# Side chain by side chain: an antibody Fv against a UPF0358 protein

The surface this antibody covers is built from helices and is rich in aspartate and glutamate, with a few basic, aromatic and aliphatic side chains among the acids. It belongs to the UPF0358 protein BN1048_00427, from Bacillales.

Target sequence: MSAEKQLSKTAYDQLDKDADRILQLIEVQMENLTMPQCPVFEEVLDTQMFGLSKEINFAVRLGLVDAQDGRDILDHLEVEVSKVHEAYMEKEKNQV

Starting Fv: VH: QVQLVQSGAEVKKPGASVKVSCKAFGYNFELYAMHWVRQAPGQGLEWVGWIIPAKGRTRYAQKFQGRVTMTRDTSISTAYMELSRLRSDDTAVYYCARGLISLSAELASWGQGTMVTVSS VL: DIQMTQSPSSVSASVGDRVTIACQASQYIGYKLNWYQQRPGKAPQLLIYKASNLASGVPSRFSGSGSGTDFTLTINSLQPEDFATYYCQQADPRSPTFGGGTKLEIK

Predicted complex (target, then binder):
Amino acid sequence: MSAEKQLSKTAYDQLDKDADRILQLIEVQMENLTMPQCPVFEEVLDTQMFGLSKEINFAVRLGLVDAQDGRDILDHLEVEVSKVHEAYMEKEKNQV
Amino acid sequence: QVQLVQSGAEVKKPGASVKVSCKAFGYNFELYAMHWVRQAPGQGLEWVGWIIPAKGRTRYAQKFQGRVTMTRDTSISTAYMELSRLRSDDTAVYYCARGLISLSAELASWGQGTMVTVSS
Amino acid sequence: DIQMTQSPSSVSASVGDRVTIACQASQYIGYKLNWYQQRPGKAPQLLIYKASNLASGVPSRFSGSGSGTDFTLTINSLQPEDFATYYCQQADPRSPTFGGGTKLEIK
């Protein structure tokens, strides 16, 4: 594997790991179903998502990561956030 | 109780197109990618692509690029895979499958499969 | 695309035996490796995900190990219902690929 291809693989793998950290944060919230209503959680999640989007943009501008691959990572996380919101709406409906 | 129910078997001539459907039950259809995987008789599994139903965004295996189109109708929780310019080596069972998480390739829920036969 | 090589292509074993199936990736994939079981005439079923995690409802006699490029599925105390074909799959959503399969035959 050429040095350029190895760097591209490393860049994608690092972005994927960073996305996994955000998924773990979301997963913990899903297990507790308490933190979507907390302003601190929303602020932390927004900051993490913003940071990742900047990392992705940088990697794409350097030609290390394909733009579609970067968008797929962000779409994945956006969908997982939507699942947390849906779960809280369902829990609130059942508890009222 | 995720359940995926696919359309029935199809027989096609070379050069034709086929469109297979996959109706989803028991979960929010828009929040999970739908994958398509095929298996020729007596052969292994081959990934065809995925679609994100919420936005209709797709990704296809390079082998099928230009011949496959994946769509969905969110109002009836149904995904579609259309394969054009069929050849005899497209004869296979076509499965839809949903992952554990949104774009996940850990395919935990599978449809029953749709046999597509391409013959003269 | 990442090539996935399974070995052996088939194996014969008796009920109660321990069976090991290998899977090798053509490049580093970390822990992004799944195992599927497919019984004759049925759709595949997820058995193990992320190299070592049992999917819901899978008996503890199944285990997965490995990382990087070399992975192993182990079945302890083989049961009659374990007669099936087993597939590994590298799970990169950009282009998931499957191994060629290992057919497990009960003696």

Every structure and every effect on binding here comes from computation, with no experiment behind it. Binder residues are labelled heavy or light and numbered sequentially along each chain, not by an antibody scheme. Each candidate is compared with its parent, the best design up to that point.

1. Under heavy I101S, predicted binding is about the same. In CDR-H3, the isoleucine rests against target H76, and the serine hydrogen bonds to that histidine instead. Heavy Y32 also gains a hydrogen bond to target K83, and heavy R59 meets target Q68. These gains may simply offset the lost packing, and the parent stays.

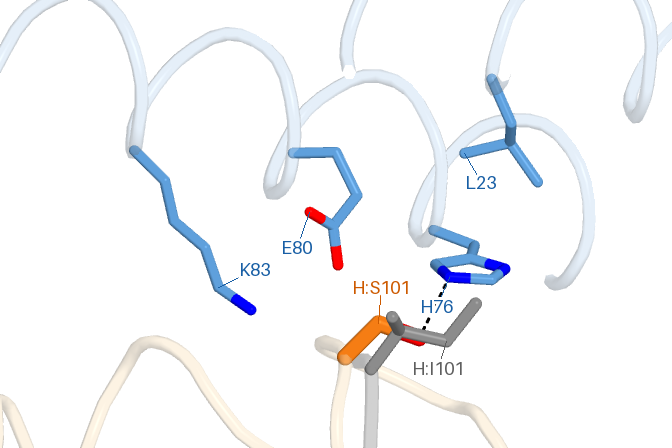
Heavy I101S with target L23, H76, E80 and K83; in close-ups the old side chain is gray, the new one orange and target residues blue. These views use one predicted model apiece and draw its polar contacts as dashes; some don't hold up in repeat predictions, and the text doesn't count them.

2. The computed affinity of the heavy T58Y variant comes out roughly even with the parent's. Threonine and tyrosine alike only graze target Q68 from this CDR-H2 position, so the ring seems to have little to work with. Heavy R59 picks up contact with target Q68, while heavy N28 stops leaning on target E86. The substitution is not kept.

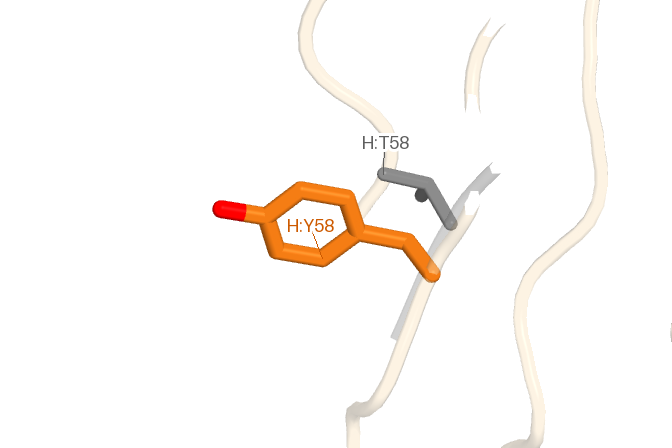
Heavy T58Y, with no target residue near enough to draw.

3. Swap in light Q27F and the Fv ends up a far weaker binder in the prediction. The CDR-L1 glutamine only brushes target K9, and the phenylalanine variant cannot be placed reliably on the target. So faint a contact does not explain so large a loss.

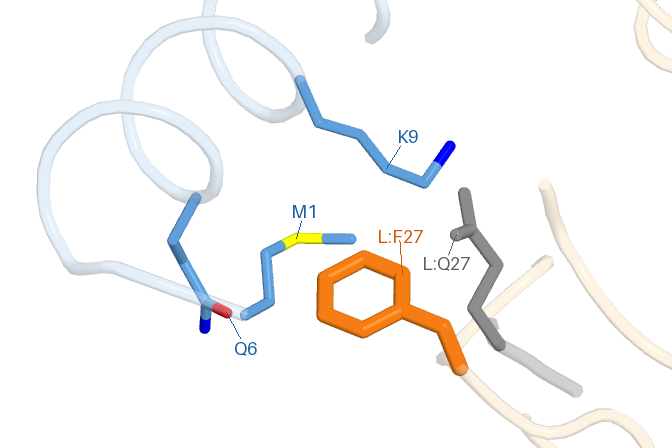
Light Q27F with target M1, Q6 and K9.

4. Light K32R appears highly detrimental to predicted binding. The CDR-L1 lysine forms a salt bridge with target D16, whereas the arginine variant has no dependable binding geometry. Both residues are positive, which suggests that the site is sensitive to shape: arginine's broad, flat tip may not fit where lysine's compact one does.

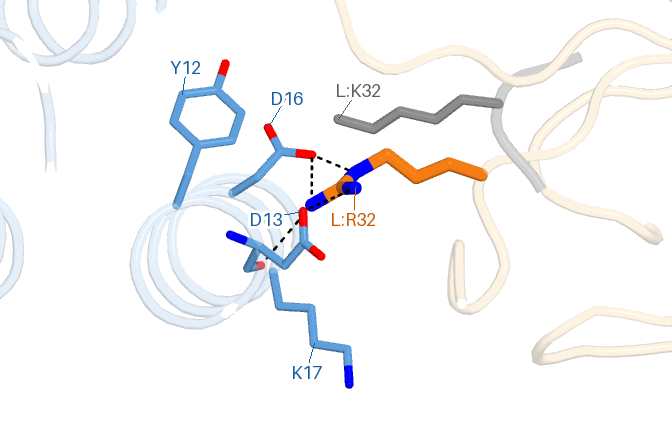
Light K32R with target Y12, D13, D16 and K17.

5. Relative to the parent, light P93I makes the modelled interaction far stronger. The CDR-L3 proline has no consistent contact with the target, and the isoleucine just reaches target Y12. That touch hardly accounts for the gain, though removing proline's backbone constraint may let the loop settle more favorably. This candidate becomes the parent.

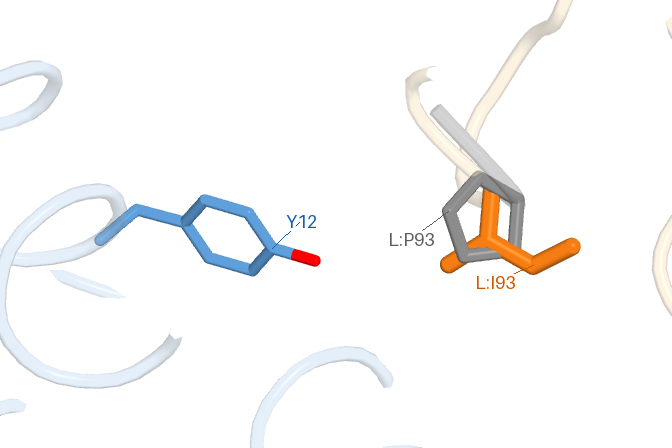
Light P93I with target Y12.

6. Heavy R57Y + S102R is predicted to destabilize the complex severely. In the parent, heavy R57 in CDR-H2 forms salt bridges with target D72 and D75, despite the like charge of target R71 nearby. Heavy S102 hydrogen bonds to target E80 and the backbone of target H76, and lies against target V79. The variant's placement is uncertain. Lost charge pairing or crowding in CDR-H3 could be responsible, but the two cannot be separated.

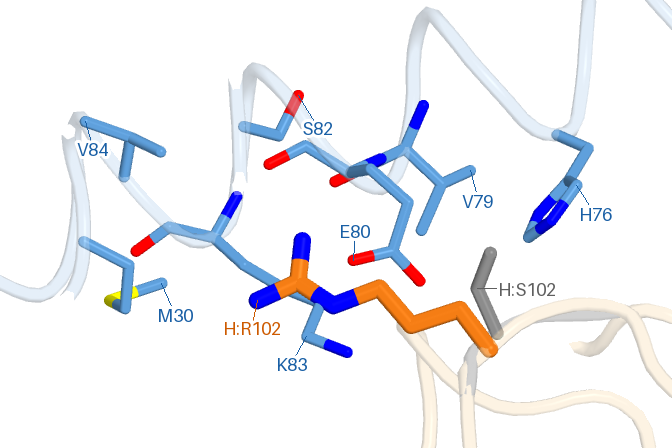
Heavy S102R, laid onto the parent's pose, with target H76, V79, E80 and K83.

7. Under heavy W50R, predicted binding is worse. The CDR-H2 tryptophan lies against target D72. Arginine forms a salt bridge there, but heavy R57 loses its own bridge to the same aspartate. The new charge seems to compete for an occupied partner while giving up the ring's broad surface, so the tryptophan stays.

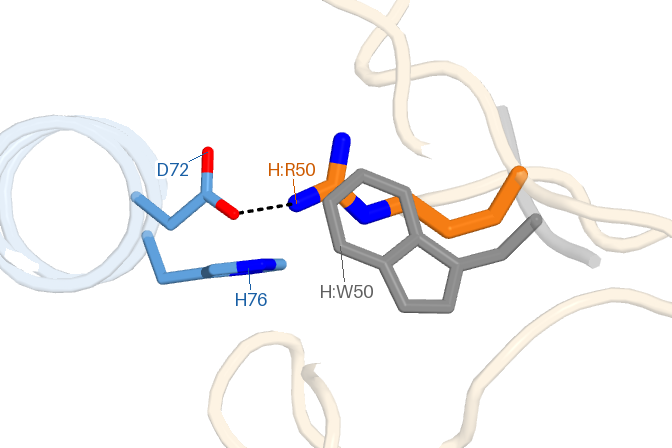
Heavy W50R with target D72 and H76.

8. The computed affinity of the light D92I variant falls far behind the parent's. This CDR-L3 aspartate makes only glancing contact with target Y12, and the variant yields no trustworthy complex. The aspartate may help shape its loop, but its target contacts do not explain the result.

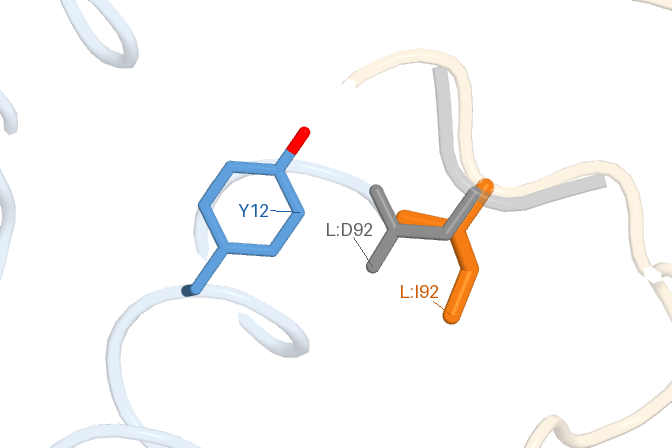
Light D92I, laid onto the parent's pose, with target Y12.

9. Swap in heavy S102G + L103I and the Fv is expected to bind more strongly. Glycine retains the backbone hydrogen bond to target E80 but gives up serine's other contacts with target H76, V79 and E80. At heavy 103, the leucine sat against target H76, while the isoleucine reaches target D16 and A19. Glycine's flexibility may let CDR-H3 reseat itself, though neither substitution can be credited alone. Both are carried forward.

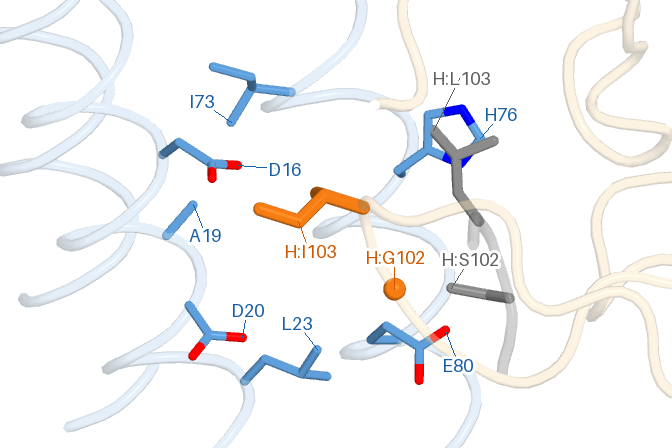
Heavy S102G + L103I, with the old binder laid onto the new pose, among target D16, A19, H76 and E80.

10. Heavy Y32A + G102A appears very damaging to modelled binding. The parent's heavy Y32, in CDR-H1, lies against target K83, and its heavy G102 bonds through the backbone to target E80. The variant has no reliable placement. Removing the ring and adding a methyl group to CDR-H3 could each contribute.

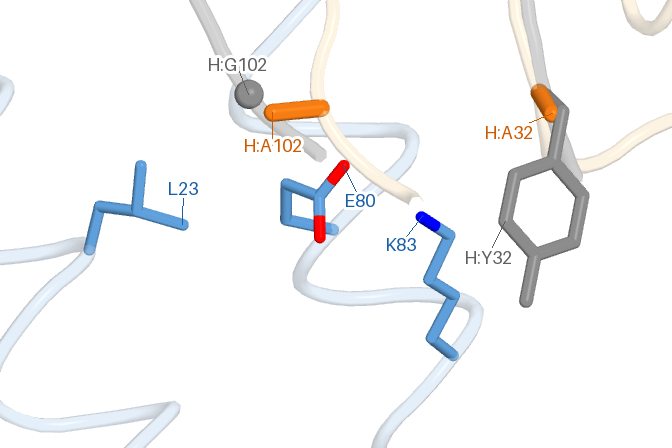
Heavy Y32A + G102A, laid onto the parent's pose, with target L23, E80 and K83.

11. Relative to the parent, light K32W makes the predicted interaction far weaker. Tryptophan cannot replace the lysine's salt bridge to target D16, and how the variant would sit is unclear. Together with the arginine result, this suggests that the position needs both a positive charge and a slender side chain.

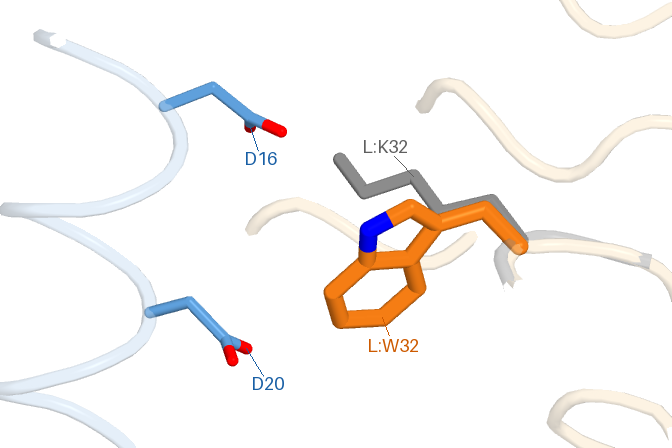
Light K32W, laid onto the parent's pose, with target D16 and D20.

12. The computed outcome of heavy G102S is a greatly destabilized complex. Glycine's backbone bonds to target E80, while the serine variant gives no dependable arrangement. Serine made hydrogen bonds here when heavy 103 was leucine, so the problem probably depends on context: beside isoleucine, the loop may need glycine's small size or backbone freedom.

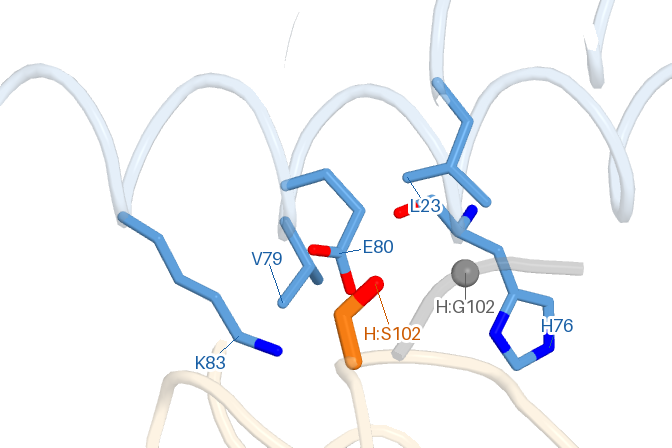
Heavy G102S, laid onto the parent's pose, with target H76, V79 and E80.

13. Under light D92N, predicted binding is far worse. Asparagine is nearly the same size as aspartate but neutral, and this variant cannot be placed with any certainty either. The parent's faint contact with target Y12 offers no explanation. Since isoleucine also fared badly, the negative charge itself may matter, perhaps within the antibody.

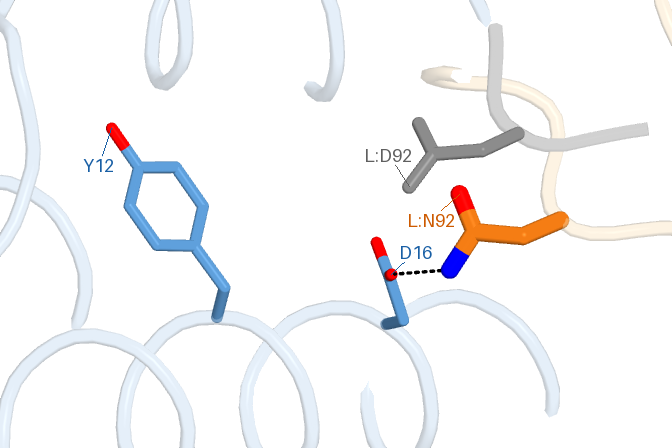
Light D92N with target Y12 and D16.

14. The modelled affinity of the heavy I101S variant, set against the current parent, comes out ahead. Here the isoleucine rests on target L23, whereas serine only skims target L23, H76, E80 and K83. Heavy I103 now meets target D72 and makes a backbone hydrogen bond to target H76, and heavy R57 settles against target R71. Heavy W50 and I52 lose contact with target H76, and heavy N28 loses its hydrogen bond to target E86. The same substitution made little difference in candidate 1, so its benefit probably depends on the changes adopted since. This becomes the parent.

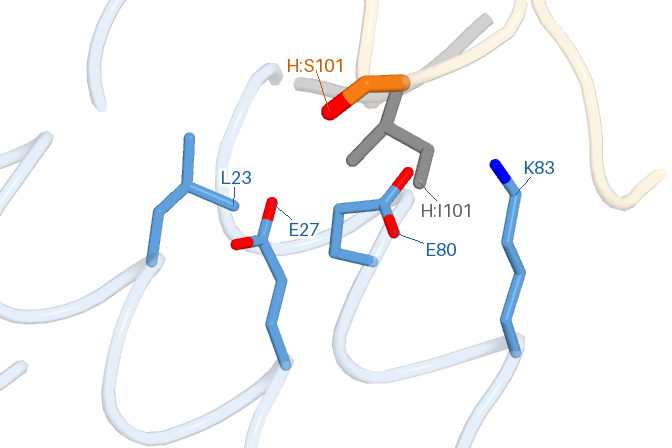
Heavy I101S with target L23, E27, E80 and K83.

15. Swap in heavy Y32Q + I103Y and the prediction is a far weaker binder. Glutamine preserves the contact with target K83. The new tyrosine abandons target D72 and H76, hydrogen bonds to target D16, and lies against it and target A19, L23 and I73. The heavy N28, W50 and I52 contacts lost in candidate 14 return. Where CDR-H3 sits may matter more than how much it touches, although neither substitution is isolated.

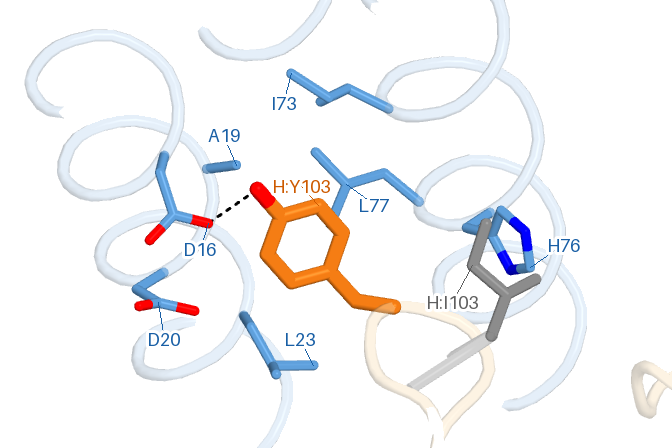
Heavy I103Y with target D16, A19, L23, I73 and H76.

16. Heavy S101I + light K32R appears strongly detrimental to computed binding. Isoleucine returns to target L23, and heavy I103 loses its hold on target D72 and H76. The light-chain arginine pairs only with target D16, where lysine also reached target D20. Renewed contacts from heavy N28 to target E86 and heavy W50 to target H76 do not compensate. Candidates 4 and 14 suggest that both substitutions carry a cost.

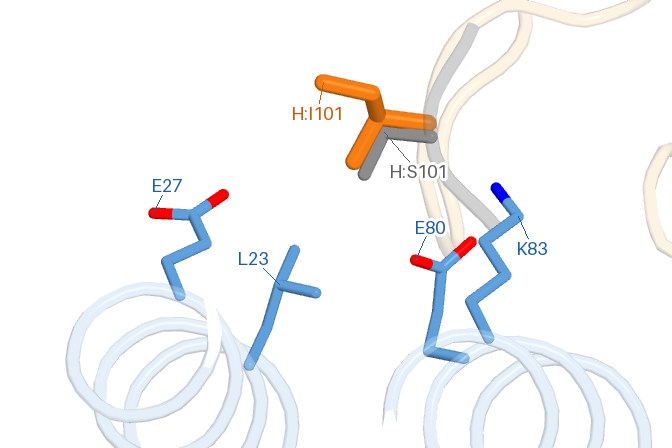
Heavy S101I with target L23, E27, E80 and K83.

17. Relative to the parent, heavy E30T leaves the predicted interaction about as strong as before. Neither residue keeps up a contact with the target from this CDR-H1 position, which probably explains why removing a negative charge matters so little, even against an acidic surface. The parent is retained.

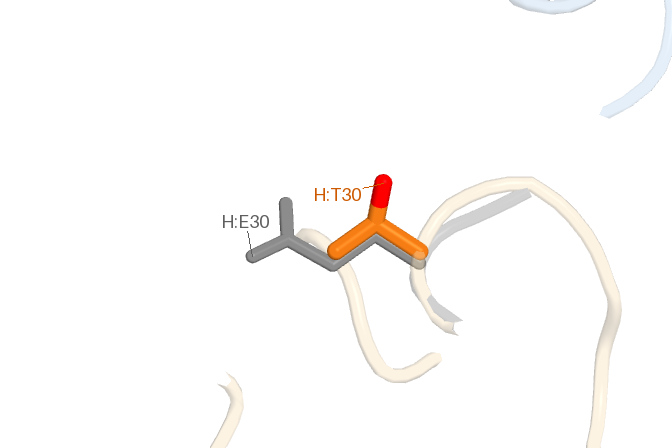
Heavy E30T, with no target residue near enough to draw.

The best design overall is candidate 14, which carries heavy I101S + S102G + L103I and light P93I. It is predicted to bind far better than the starting Fv, and its interface is modelled with confidence.

Final Fv: VH: QVQLVQSGAEVKKPGASVKVSCKAFGYNFELYAMHWVRQAPGQGLEWVGWIIPAKGRTRYAQKFQGRVTMTRDTSISTAYMELSRLRSDDTAVYYCARGLSGISAELASWGQGTMVTVSS VL: DIQMTQSPSSVSASVGDRVTIACQASQYIGYKLNWYQQRPGKAPQLLIYKASNLASGVPSRFSGSGSGTDFTLTINSLQPEDFATYYCQQADIRSPTFGGGTKLEIK

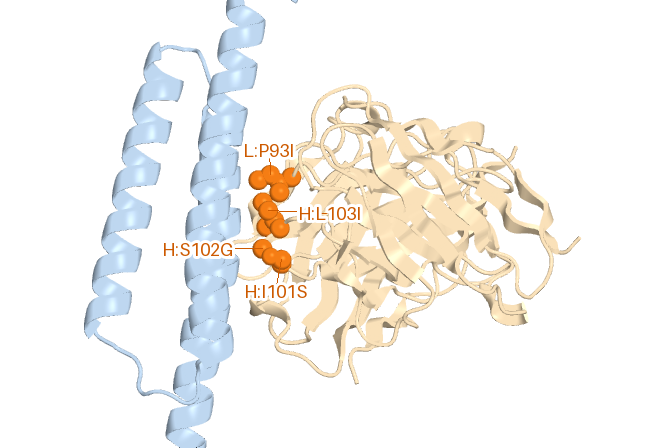
The whole final complex, with the target pale blue, the binder pale orange and side chains that differ from the start as orange spheres.

Against this target, the predictions favor positive side chains placed to meet particular acids. Heavy K55 pairs with target D75 and E78, heavy R57 with target D72 and D75, and heavy R59 with target D69 and D72. Light R94 pairs with target D69, light K50 with target E27, and light K32 with target D16 and D20. Of these, only light K32 is varied alone, and lysine is strongly preferred to arginine or tryptophan.

Between the charges, the predictions favor aliphatic and aromatic packing. Light I93 and heavy I103 both end up against target D72 and H76, heavy W50 covers target D72, and heavy L31 and Y32 lie along target K83. Beside heavy I103, small residues do best: serine at heavy 101, and glycine at heavy 102, whose backbone bonds to target E80.

The predictions disfavor replacing heavy W50 with an arginine that competes for an already paired acid, giving heavy 102 a side chain next to the isoleucine, neutralizing light D92, and putting phenylalanine at light 27. The last two show that a residue with little target contact is not necessarily free to change.